# Reshaping a minibinder for a DUF4939 domain-containing protein

The target, a DUF4939 domain-containing protein from Austropuccinia psidii MF-1: MKAPYSFDGTKAYKLRVFIQSCQLIFHNETENFYSDRKKVLYSISFLTGRAGKWIEPYLPNISNEDPSYLLNNLQLFETQLFTLFSDPKEVRKAEKELDNIMMKESGQVSFYIADFRSLISRIGD

The starting binder, 64 residues long: MTRKEIIAELREVNRQLIEAQRHQRALHAKYGDSDDPEAQAILLKAEKEVERLAQRQNELKAML

Co-folded model of the target and the binder:
Amino acid sequence: MKAPYSFDGTKAYKLRVFIQSCQLIFHNETENFYSDRKKVLYSISFLTGRAGKWIEPYLPNISNEDPSYLLNNLQLFETQLFTLFSDPKEVRKAEKELDNIMMKESGQVSFYIADFRSLISRIGD
Amino acid sequence: MTRKEIIAELREVNRQLIEAQRHQRALHAKYGDSDDPEAQAILLKAEKEVERLAQRQNELKAML
């Protein structure tokens, strides 16, 4: 299995490919990637430059096991990558779509469960 | 909490999370490359607020 190329946070168009490469590896090696923590730590090992600098403050507390801690929460980790390093136009598009869903008064509960993290991950579709 | 109350709070948390993420992006654009410990503390504080809101969002979703 080919490892992901490193992601340095300077070329937004590479972010989706990086995430997809990581996700492909997780899917093909499920015995190694049985937890969000395993997946996040793997992805972090390929972060360099500006993206690496962003994650550095979390590394001294790498032993933190709280599920809400960034290193233990894959969904939050990917959301933050998109928020900070994706194309600002795509981020604004995801925010607008979430606002439209949240402004609907009638509709199914699924609209109110939707969040920015889900929408930004789908924008490249 | 009733289902209607949970959904109403989830809308507000999602609004706050969008604002917190927008604020974080602005701070990251300003200070992301800085080695100044005070700038890095500002960035971390903004990240922690996003984490707090994301945790609350997950708690509310779990009640539905």

The site is mostly helical. The binder's first helix runs past target Tyr112, Met102, Glu95, Thr83 and Leu84, its loop faces target Arg50 and Lys53, and its second helix crosses target Tyr58 and Leu76.

Every structure and binding effect here comes from a prediction model, and none is measured. Each round makes one swap in the incumbent, the best binder so far.

## Round 1: p.Leu44Phe

Does the p.Leu44Phe variant gain or lose predicted affinity? Neither; it stays about level, and the incumbent remains.

In the second helix, leucine rests against target Tyr58. The larger phenylalanine also reaches target Pro57, but binder Leu10 loses target Tyr112, so the changes may cancel.

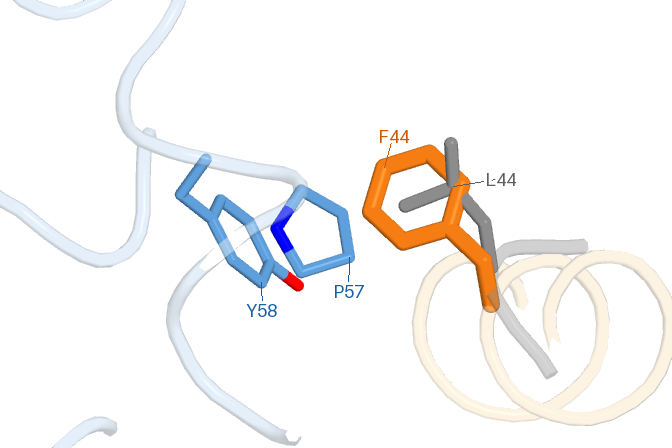
Here p.Leu44Phe lies beside target Pro57 and Tyr58, with the old side chain gray, the new one orange and target residues blue. Here and below, any dashes link polar atoms that lie close in one sampled model; a bond that most other predictions lack is treated as absent in the text.

## Round 2: p.Ser34Asp

Is p.Ser34Asp predicted to strengthen or weaken binding? Neither, so the swap is set aside.

This loop serine only grazes target Lys53, and aspartate does likewise, forming no salt bridge despite its complementary charge. Binder Arg11 also loses some contact with target Met102.

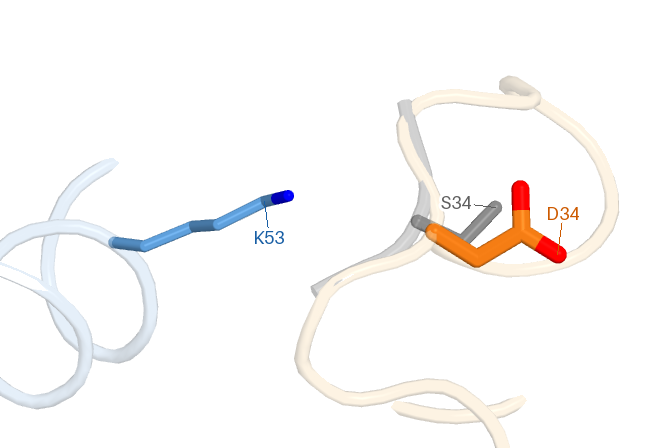
The p.Ser34Asp swap is shown near target Lys53.

## Round 3: p.Arg25Lys

How would you characterise the effect of p.Arg25Lys? Unfavourable: modelled binding suffers, and the incumbent stays.

From the first helix, arginine lies against target Thr83 and Val91 and forms a salt bridge with target Glu95. The lysine variant cannot be placed reliably. Charge alone seems insufficient; arginine's reach and broad, flat tip may matter.

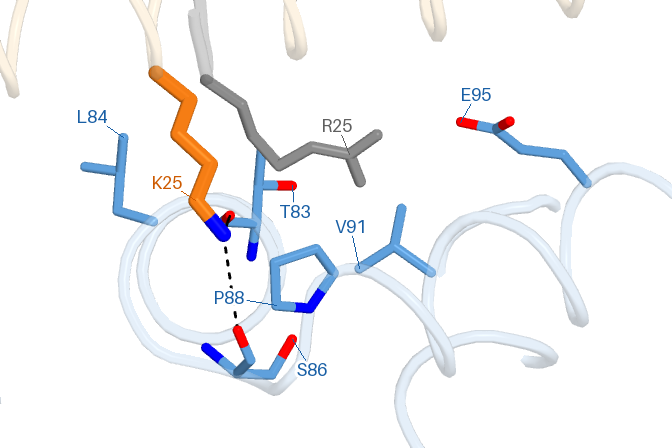
The p.Arg25Lys swap is shown with target Thr83, Val91 and Glu95.

## Round 4: p.Arg3Phe

Does p.Arg3Phe raise or lower the expected affinity? It lowers it sharply and is discarded.

Arg3, at the start of the first helix, merely brushes target Val109, yet the variant has no dependable binding position. So faint a contact does not explain the loss, though aromatic rings generally suit exposed positions poorly.

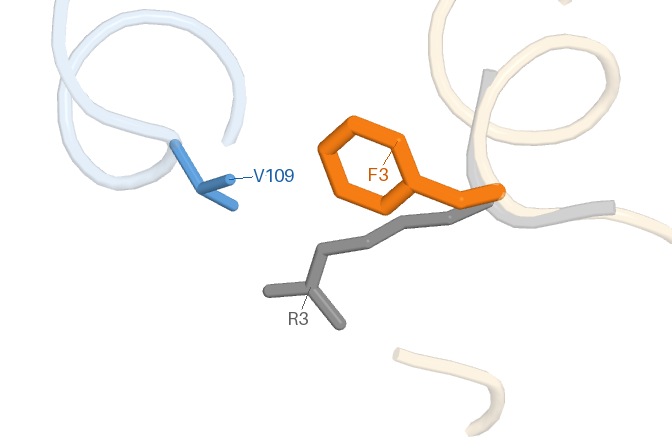
The p.Arg3Phe variant is laid onto the earlier design's pose, near target Val109.

## Round 5: p.Asn58Met

Is p.Asn58Met predicted to tighten or loosen binding? To loosen it, so asparagine stays.

Binder Asn58, late in the second helix, skims target Asn73. With methionine, the arrangement of the complex becomes uncertain. This edge may prefer a small polar group, but the contacts do not settle why.

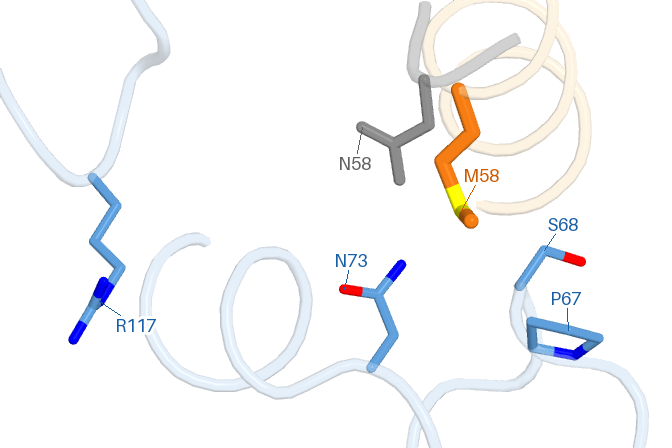
The p.Asn58Met swap is shown near target Ser68 and Asn73.

## Round 6: p.Leu44Lys

What effect does p.Leu44Lys have on modelled binding? An unfavourable one; the incumbent is unchanged.

Leucine covers target Tyr58, whereas lysine leaves the docking in doubt. Since phenylalanine is tolerated here, the position probably needs a hydrophobic side chain more than an exact shape.

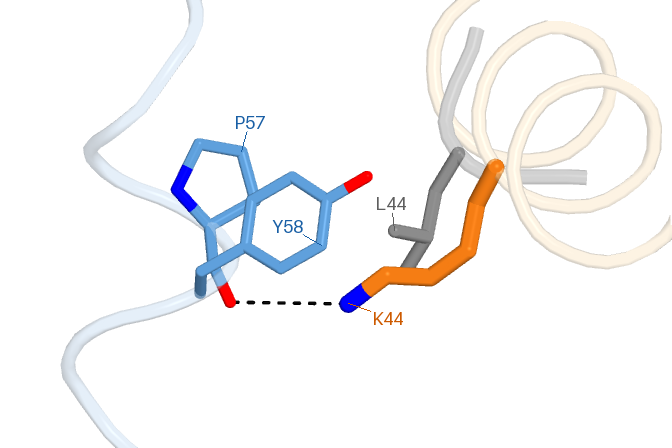
The p.Leu44Lys swap is shown beside target Pro57 and Tyr58.

## Round 7: p.Asp33Glu

Does the p.Asp33Glu variant gain or lose computed affinity? Neither, and aspartate is retained.

Both acids lie against target Arg50 and form a salt bridge with it. The binder's loop and the flexible arginine can apparently accommodate the extra methylene group.

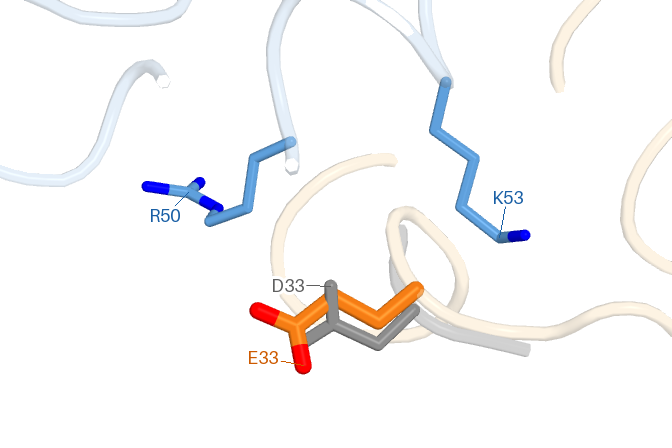
The p.Asp33Glu swap is shown with target Arg50 and Lys53.

## Round 8: p.Glu47Arg

Is p.Glu47Arg predicted to strengthen or weaken binding? Neither; the incumbent keeps its place.

From the second helix, glutamate hydrogen bonds to target Tyr58 and Gln80. Arginine still touches and bonds to Tyr58, trading Gln80 for contact with target Pro57. Elsewhere, binder Arg11 and Gln21 lose target Tyr112 and Phe116, respectively. A long polar side chain of either charge seems to serve.

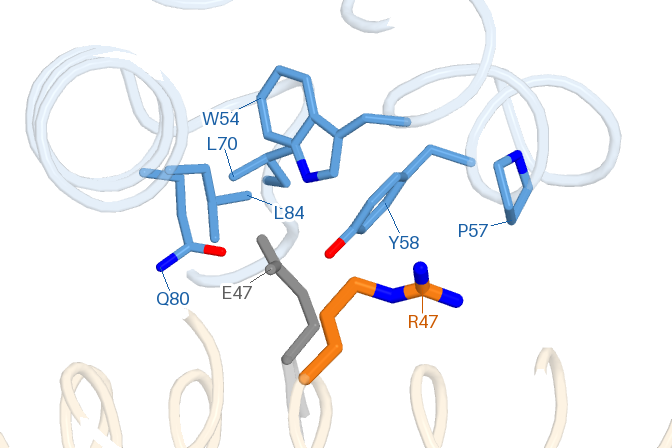
The p.Glu47Arg swap is shown with target Pro57, Tyr58 and Gln80.

## Round 9: p.Gly32Asp

How does p.Gly32Asp affect expected binding? Unfavourably, and glycine stays.

This loop glycine makes only glancing contact with target Arg50 and Lys53. An acid might seem suited to them, but the variant finds no trustworthy placement. Glycine may permit a backbone turn that aspartate adopts less easily.

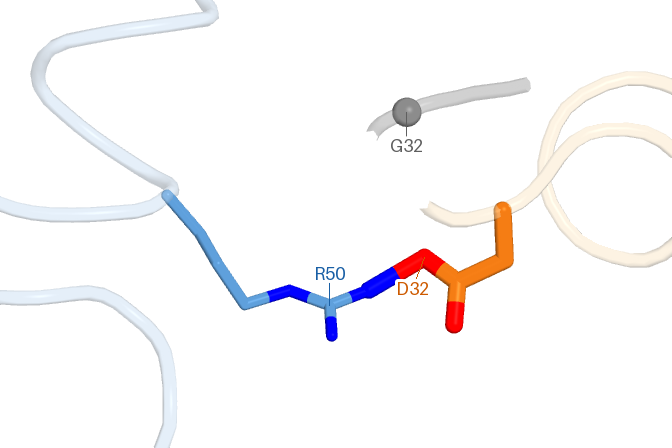
The p.Gly32Asp swap is shown near target Arg50.

## Round 10: p.Ile18Leu

Does p.Ile18Leu gain or lose predicted affinity? It gains, and becomes the incumbent.

Midway along the first helix, isoleucine meets target Glu95 and Leu98; leucine keeps only Glu95. Binder Arg22 settles against Glu95 too, but binder Arg11 loses some contact with target Met102, and binder Arg25 nears the like-charged target Arg92. These mixed changes do not explain the gain, though leucine's greater preference for helices may help.

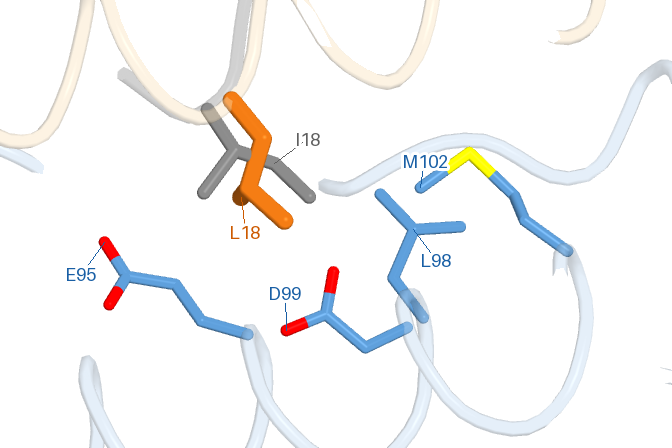
The p.Ile18Leu swap is shown with target Glu95, Leu98 and Met102.

## Round 11: p.Gln21Met

Is p.Gln21Met predicted to strengthen or weaken binding? To weaken it greatly, so it is dropped.

In the incumbent, this first-helix glutamine hydrogen bonds to target Gln80. Methionine is similar in size but lacks the amide, and the variant has no credible docking. The position appears to depend on polar pairing.

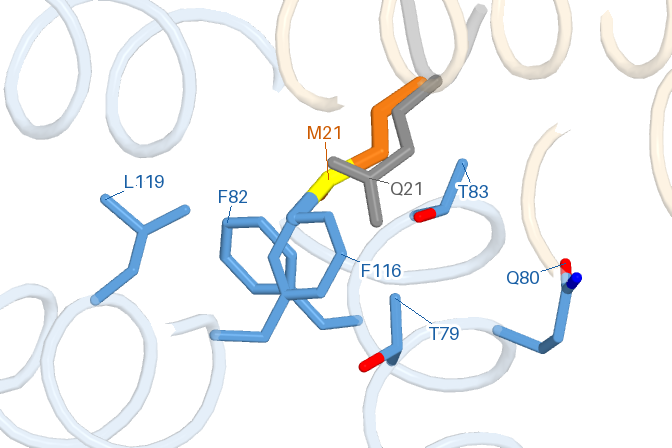
The p.Gln21Met swap is shown with target Gln80, Thr83 and Phe116.

## Round 12: p.Asn14Arg

How would you describe the effect of p.Asn14Arg? Neutral: computed binding is about the same, and asparagine remains.

In the first helix, asparagine touches target Met102 and bonds to the backbone of target Tyr112. Arginine leaves Met102, leans on Tyr112 and bonds to the backbones of target Phe111, Tyr112 and Ala114. Binder Glu47 also gains a hydrogen bond to target Trp54. The cost of immobilising a long side chain and stripping away its water may offset the new bonds.

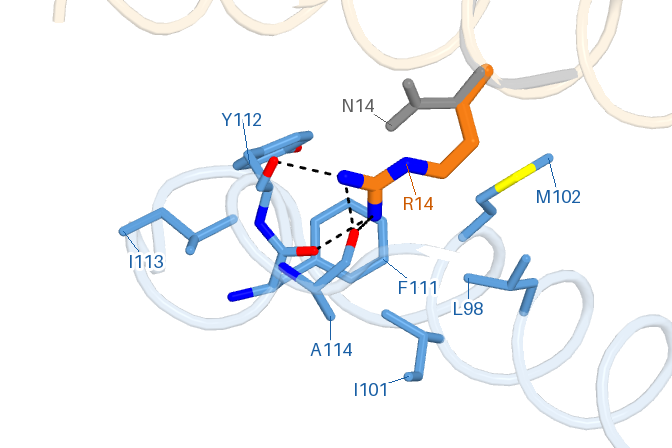
The p.Asn14Arg swap is shown with target Met102, Phe111, Tyr112 and Ala114.

## Round 13: p.Arg25Phe

Does p.Arg25Phe raise or lower the modelled affinity? It lowers it steeply; the incumbent stands.

Phenylalanine removes the positive charge near target Arg92, but cannot reproduce the salt bridge to target Glu95, and no reliable complex emerges. Taken with the lysine result, this suggests that arginine's charge and its shape against target Thr83 and Val91 both count.

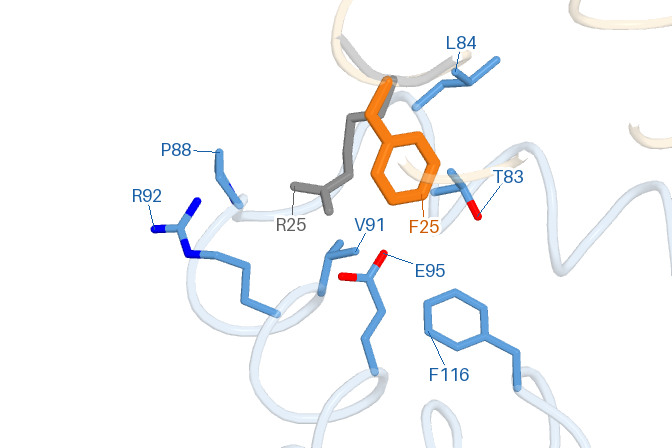
The p.Arg25Phe variant is laid onto the earlier design's pose, near target Thr83, Val91, Arg92 and Glu95.

## Round 14: p.Glu51Leu

Is p.Glu51Leu predicted to tighten or loosen binding? To tighten it greatly, making this the new incumbent.

This second-helix glutamate bonds to target Tyr58 while lying against target Leu76. Leucine gives up the bond and nestles among target Leu70, Leu76 and Gln80. Covering this largely hydrophobic patch without burying a charge probably drives the gain. Binder Leu44 also reaches target Pro57, while binder Arg11 and Glu47 gain hydrogen bonds to target Tyr112 and Trp54, respectively.

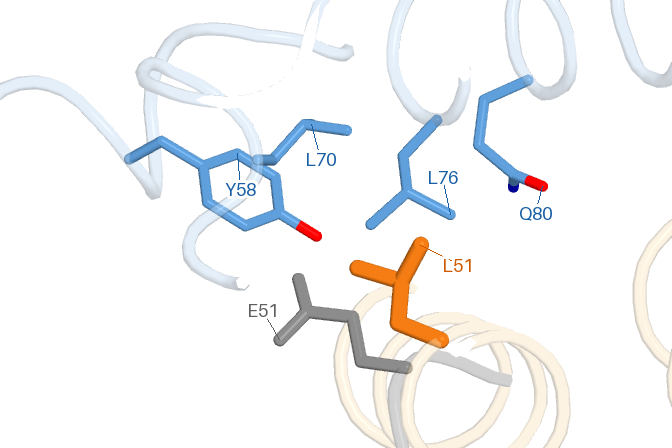
The p.Glu51Leu swap is shown with target Tyr58, Leu70, Leu76 and Gln80.

## Round 15: p.His28Phe

What does p.His28Phe do to expected binding? It improves it, and joins Leu18 and Leu51 in the incumbent.

Late in the first helix, histidine touches target Leu84 and Phe85 and hydrogen bonds to target Arg50. Phenylalanine keeps both hydrophobic partners and lies against Arg50 instead. Its less polar ring likely suits this surface better. The backbone of binder Ser34 also gains a hydrogen bond to target Lys53.

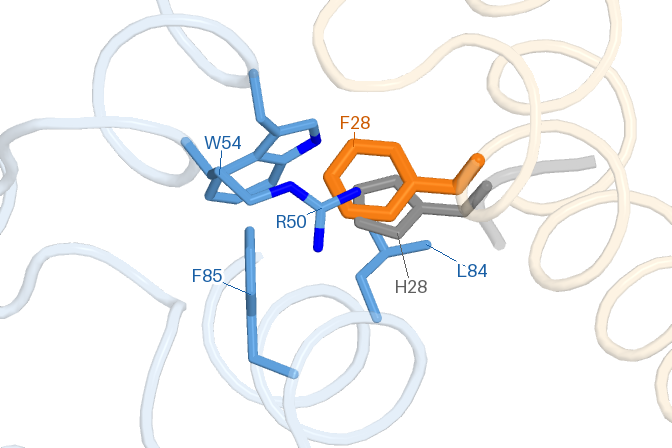
The p.His28Phe swap is shown with target Arg50, Leu84 and Phe85.

## Round 16: p.Arg22Tyr

Does the p.Arg22Tyr variant gain or lose predicted affinity? It loses affinity and is not kept.

Arginine reaches from the first helix to form salt bridges with target Glu95 and Asp99. Tyrosine only skirts target Val91, Arg92 and Glu95. The acidic patch loses a charged partner, which plausibly accounts for the decline.

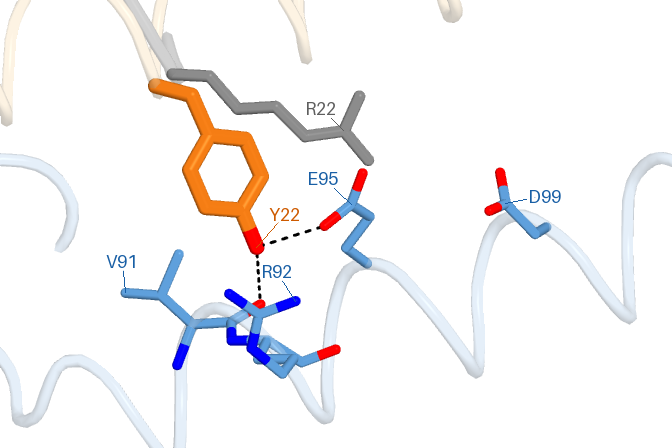
The p.Arg22Tyr swap is shown with target Val91, Arg92, Glu95 and Asp99.

## Round 17: p.Leu51Asp

Is p.Leu51Asp predicted to strengthen or weaken binding? To weaken it severely, so leucine stays.

Aspartate still touches target Leu76 and makes a hydrogen bond to target Gln80, but loses target Leu70. The damage spreads, as binder Gln21, Ser34 and Leu44 lose contacts with target Thr83, Lys53 and Tyr58, respectively. Both acids trail leucine by a wide margin, suggesting that this patch rewards hydrophobic cover.

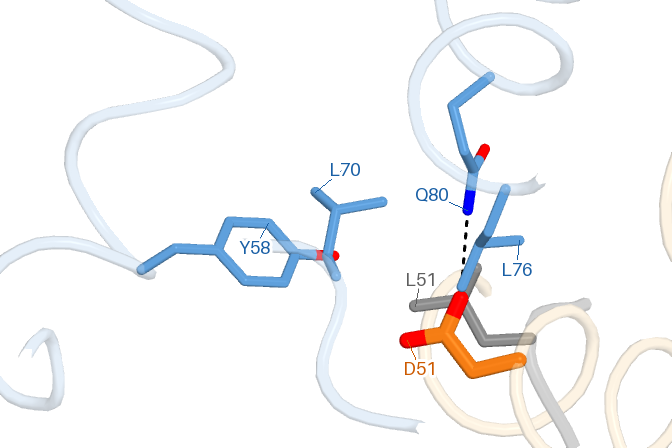
The p.Leu51Asp swap is shown with target Leu70, Leu76 and Gln80.

## Round 18: p.Asp35Ser

How would you characterise the effect of p.Asp35Ser? Neutral: modelled binding hardly moves, and the incumbent holds.

The loop aspartate forms a salt bridge with target Lys53, which serine scarcely reaches. The bridge seems dispensable, perhaps because water competes well for charges at the rim of an interface.

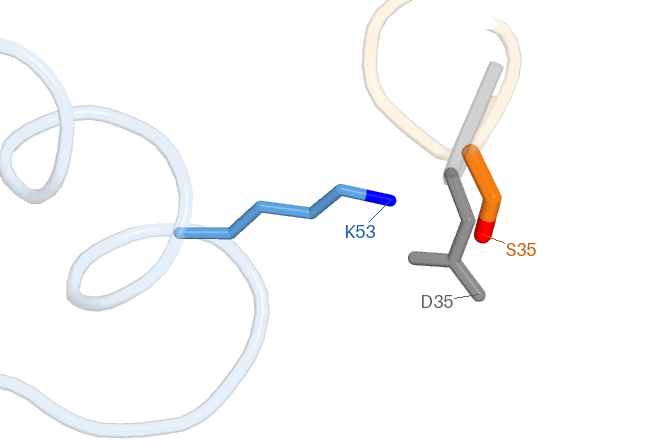
The p.Asp35Ser swap is shown near target Lys53.

## Round 19: p.Phe28Leu

Does p.Phe28Leu gain or lose computed affinity? It loses a great deal, and phenylalanine is retained.

Leucine keeps target Leu84 and Phe85 but misses target Arg50, which both histidine and phenylalanine engage. Binder Leu10, Asp33 and Leu44 lose close contact with target Tyr112, Arg50 and Tyr58, respectively, although binder Leu51 picks up Tyr58. Hydrophobicity alone seems insufficient without a ring that spans to Arg50.

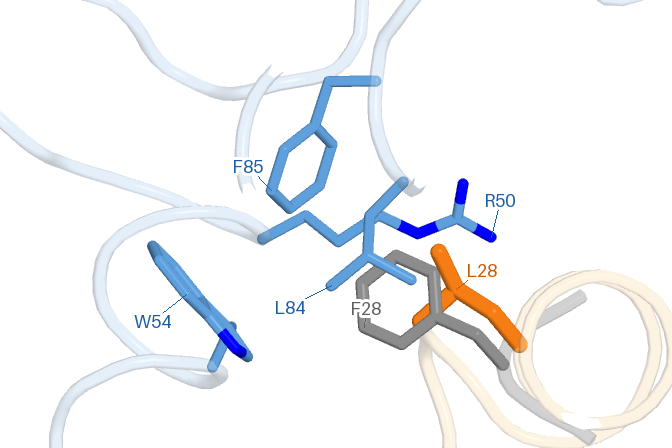
The p.Phe28Leu swap is shown with target Arg50, Leu84 and Phe85.

## The resulting design

The best design carries p.Ile18Leu + p.Glu51Leu + p.His28Phe. It is predicted to bind far better than the starting binder, with a confidently modelled interface in which binder Leu18 touches target Glu95, Leu98 and Met102.

Its sequence: MTRKEIIAELREVNRQLLEAQRHQRALFAKYGDSDDPEAQAILLKAEKEVLRLAQRQNELKAML

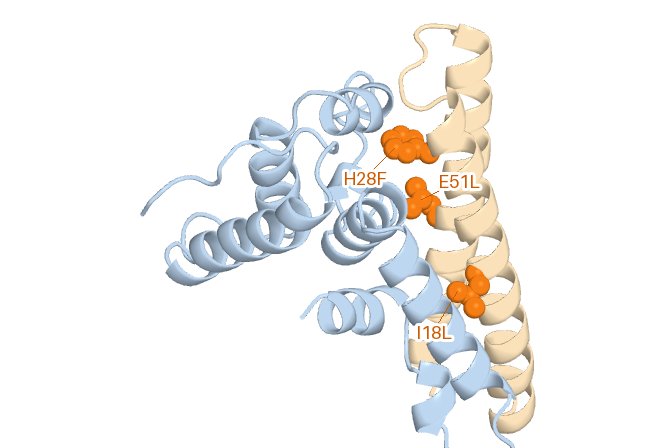
The whole final complex has the target in pale blue, the binder in pale orange and the side chains that differ from the start as orange spheres.

## What this target wants

The predictions favour hydrophobic side chains of particular kinds: leucine at binder position 51 against target Leu70 and Leu76, phenylalanine at 28 across target Arg50, Leu84 and Phe85, and leucine over isoleucine at 18. Binder position 44 accepts leucine or phenylalanine over target Tyr58.

They also favour keeping binder Arg22 and Arg25 opposite the acidic patch around target Glu95, and binder Gln21 near target Gln80 and Thr83. Binder positions 14, 33, 34, 35 and 47 tolerate the polar alternatives tried, without benefit.

They count against acids at binder position 51, leucine at 28, lysine at 25 or 44, aromatic replacements for the arginines at 22 and 25, and methionine at 21. Even slight contact is no guarantee of freedom: the swaps at binder Arg3, Gly32 and Asn58 all reduce predicted binding.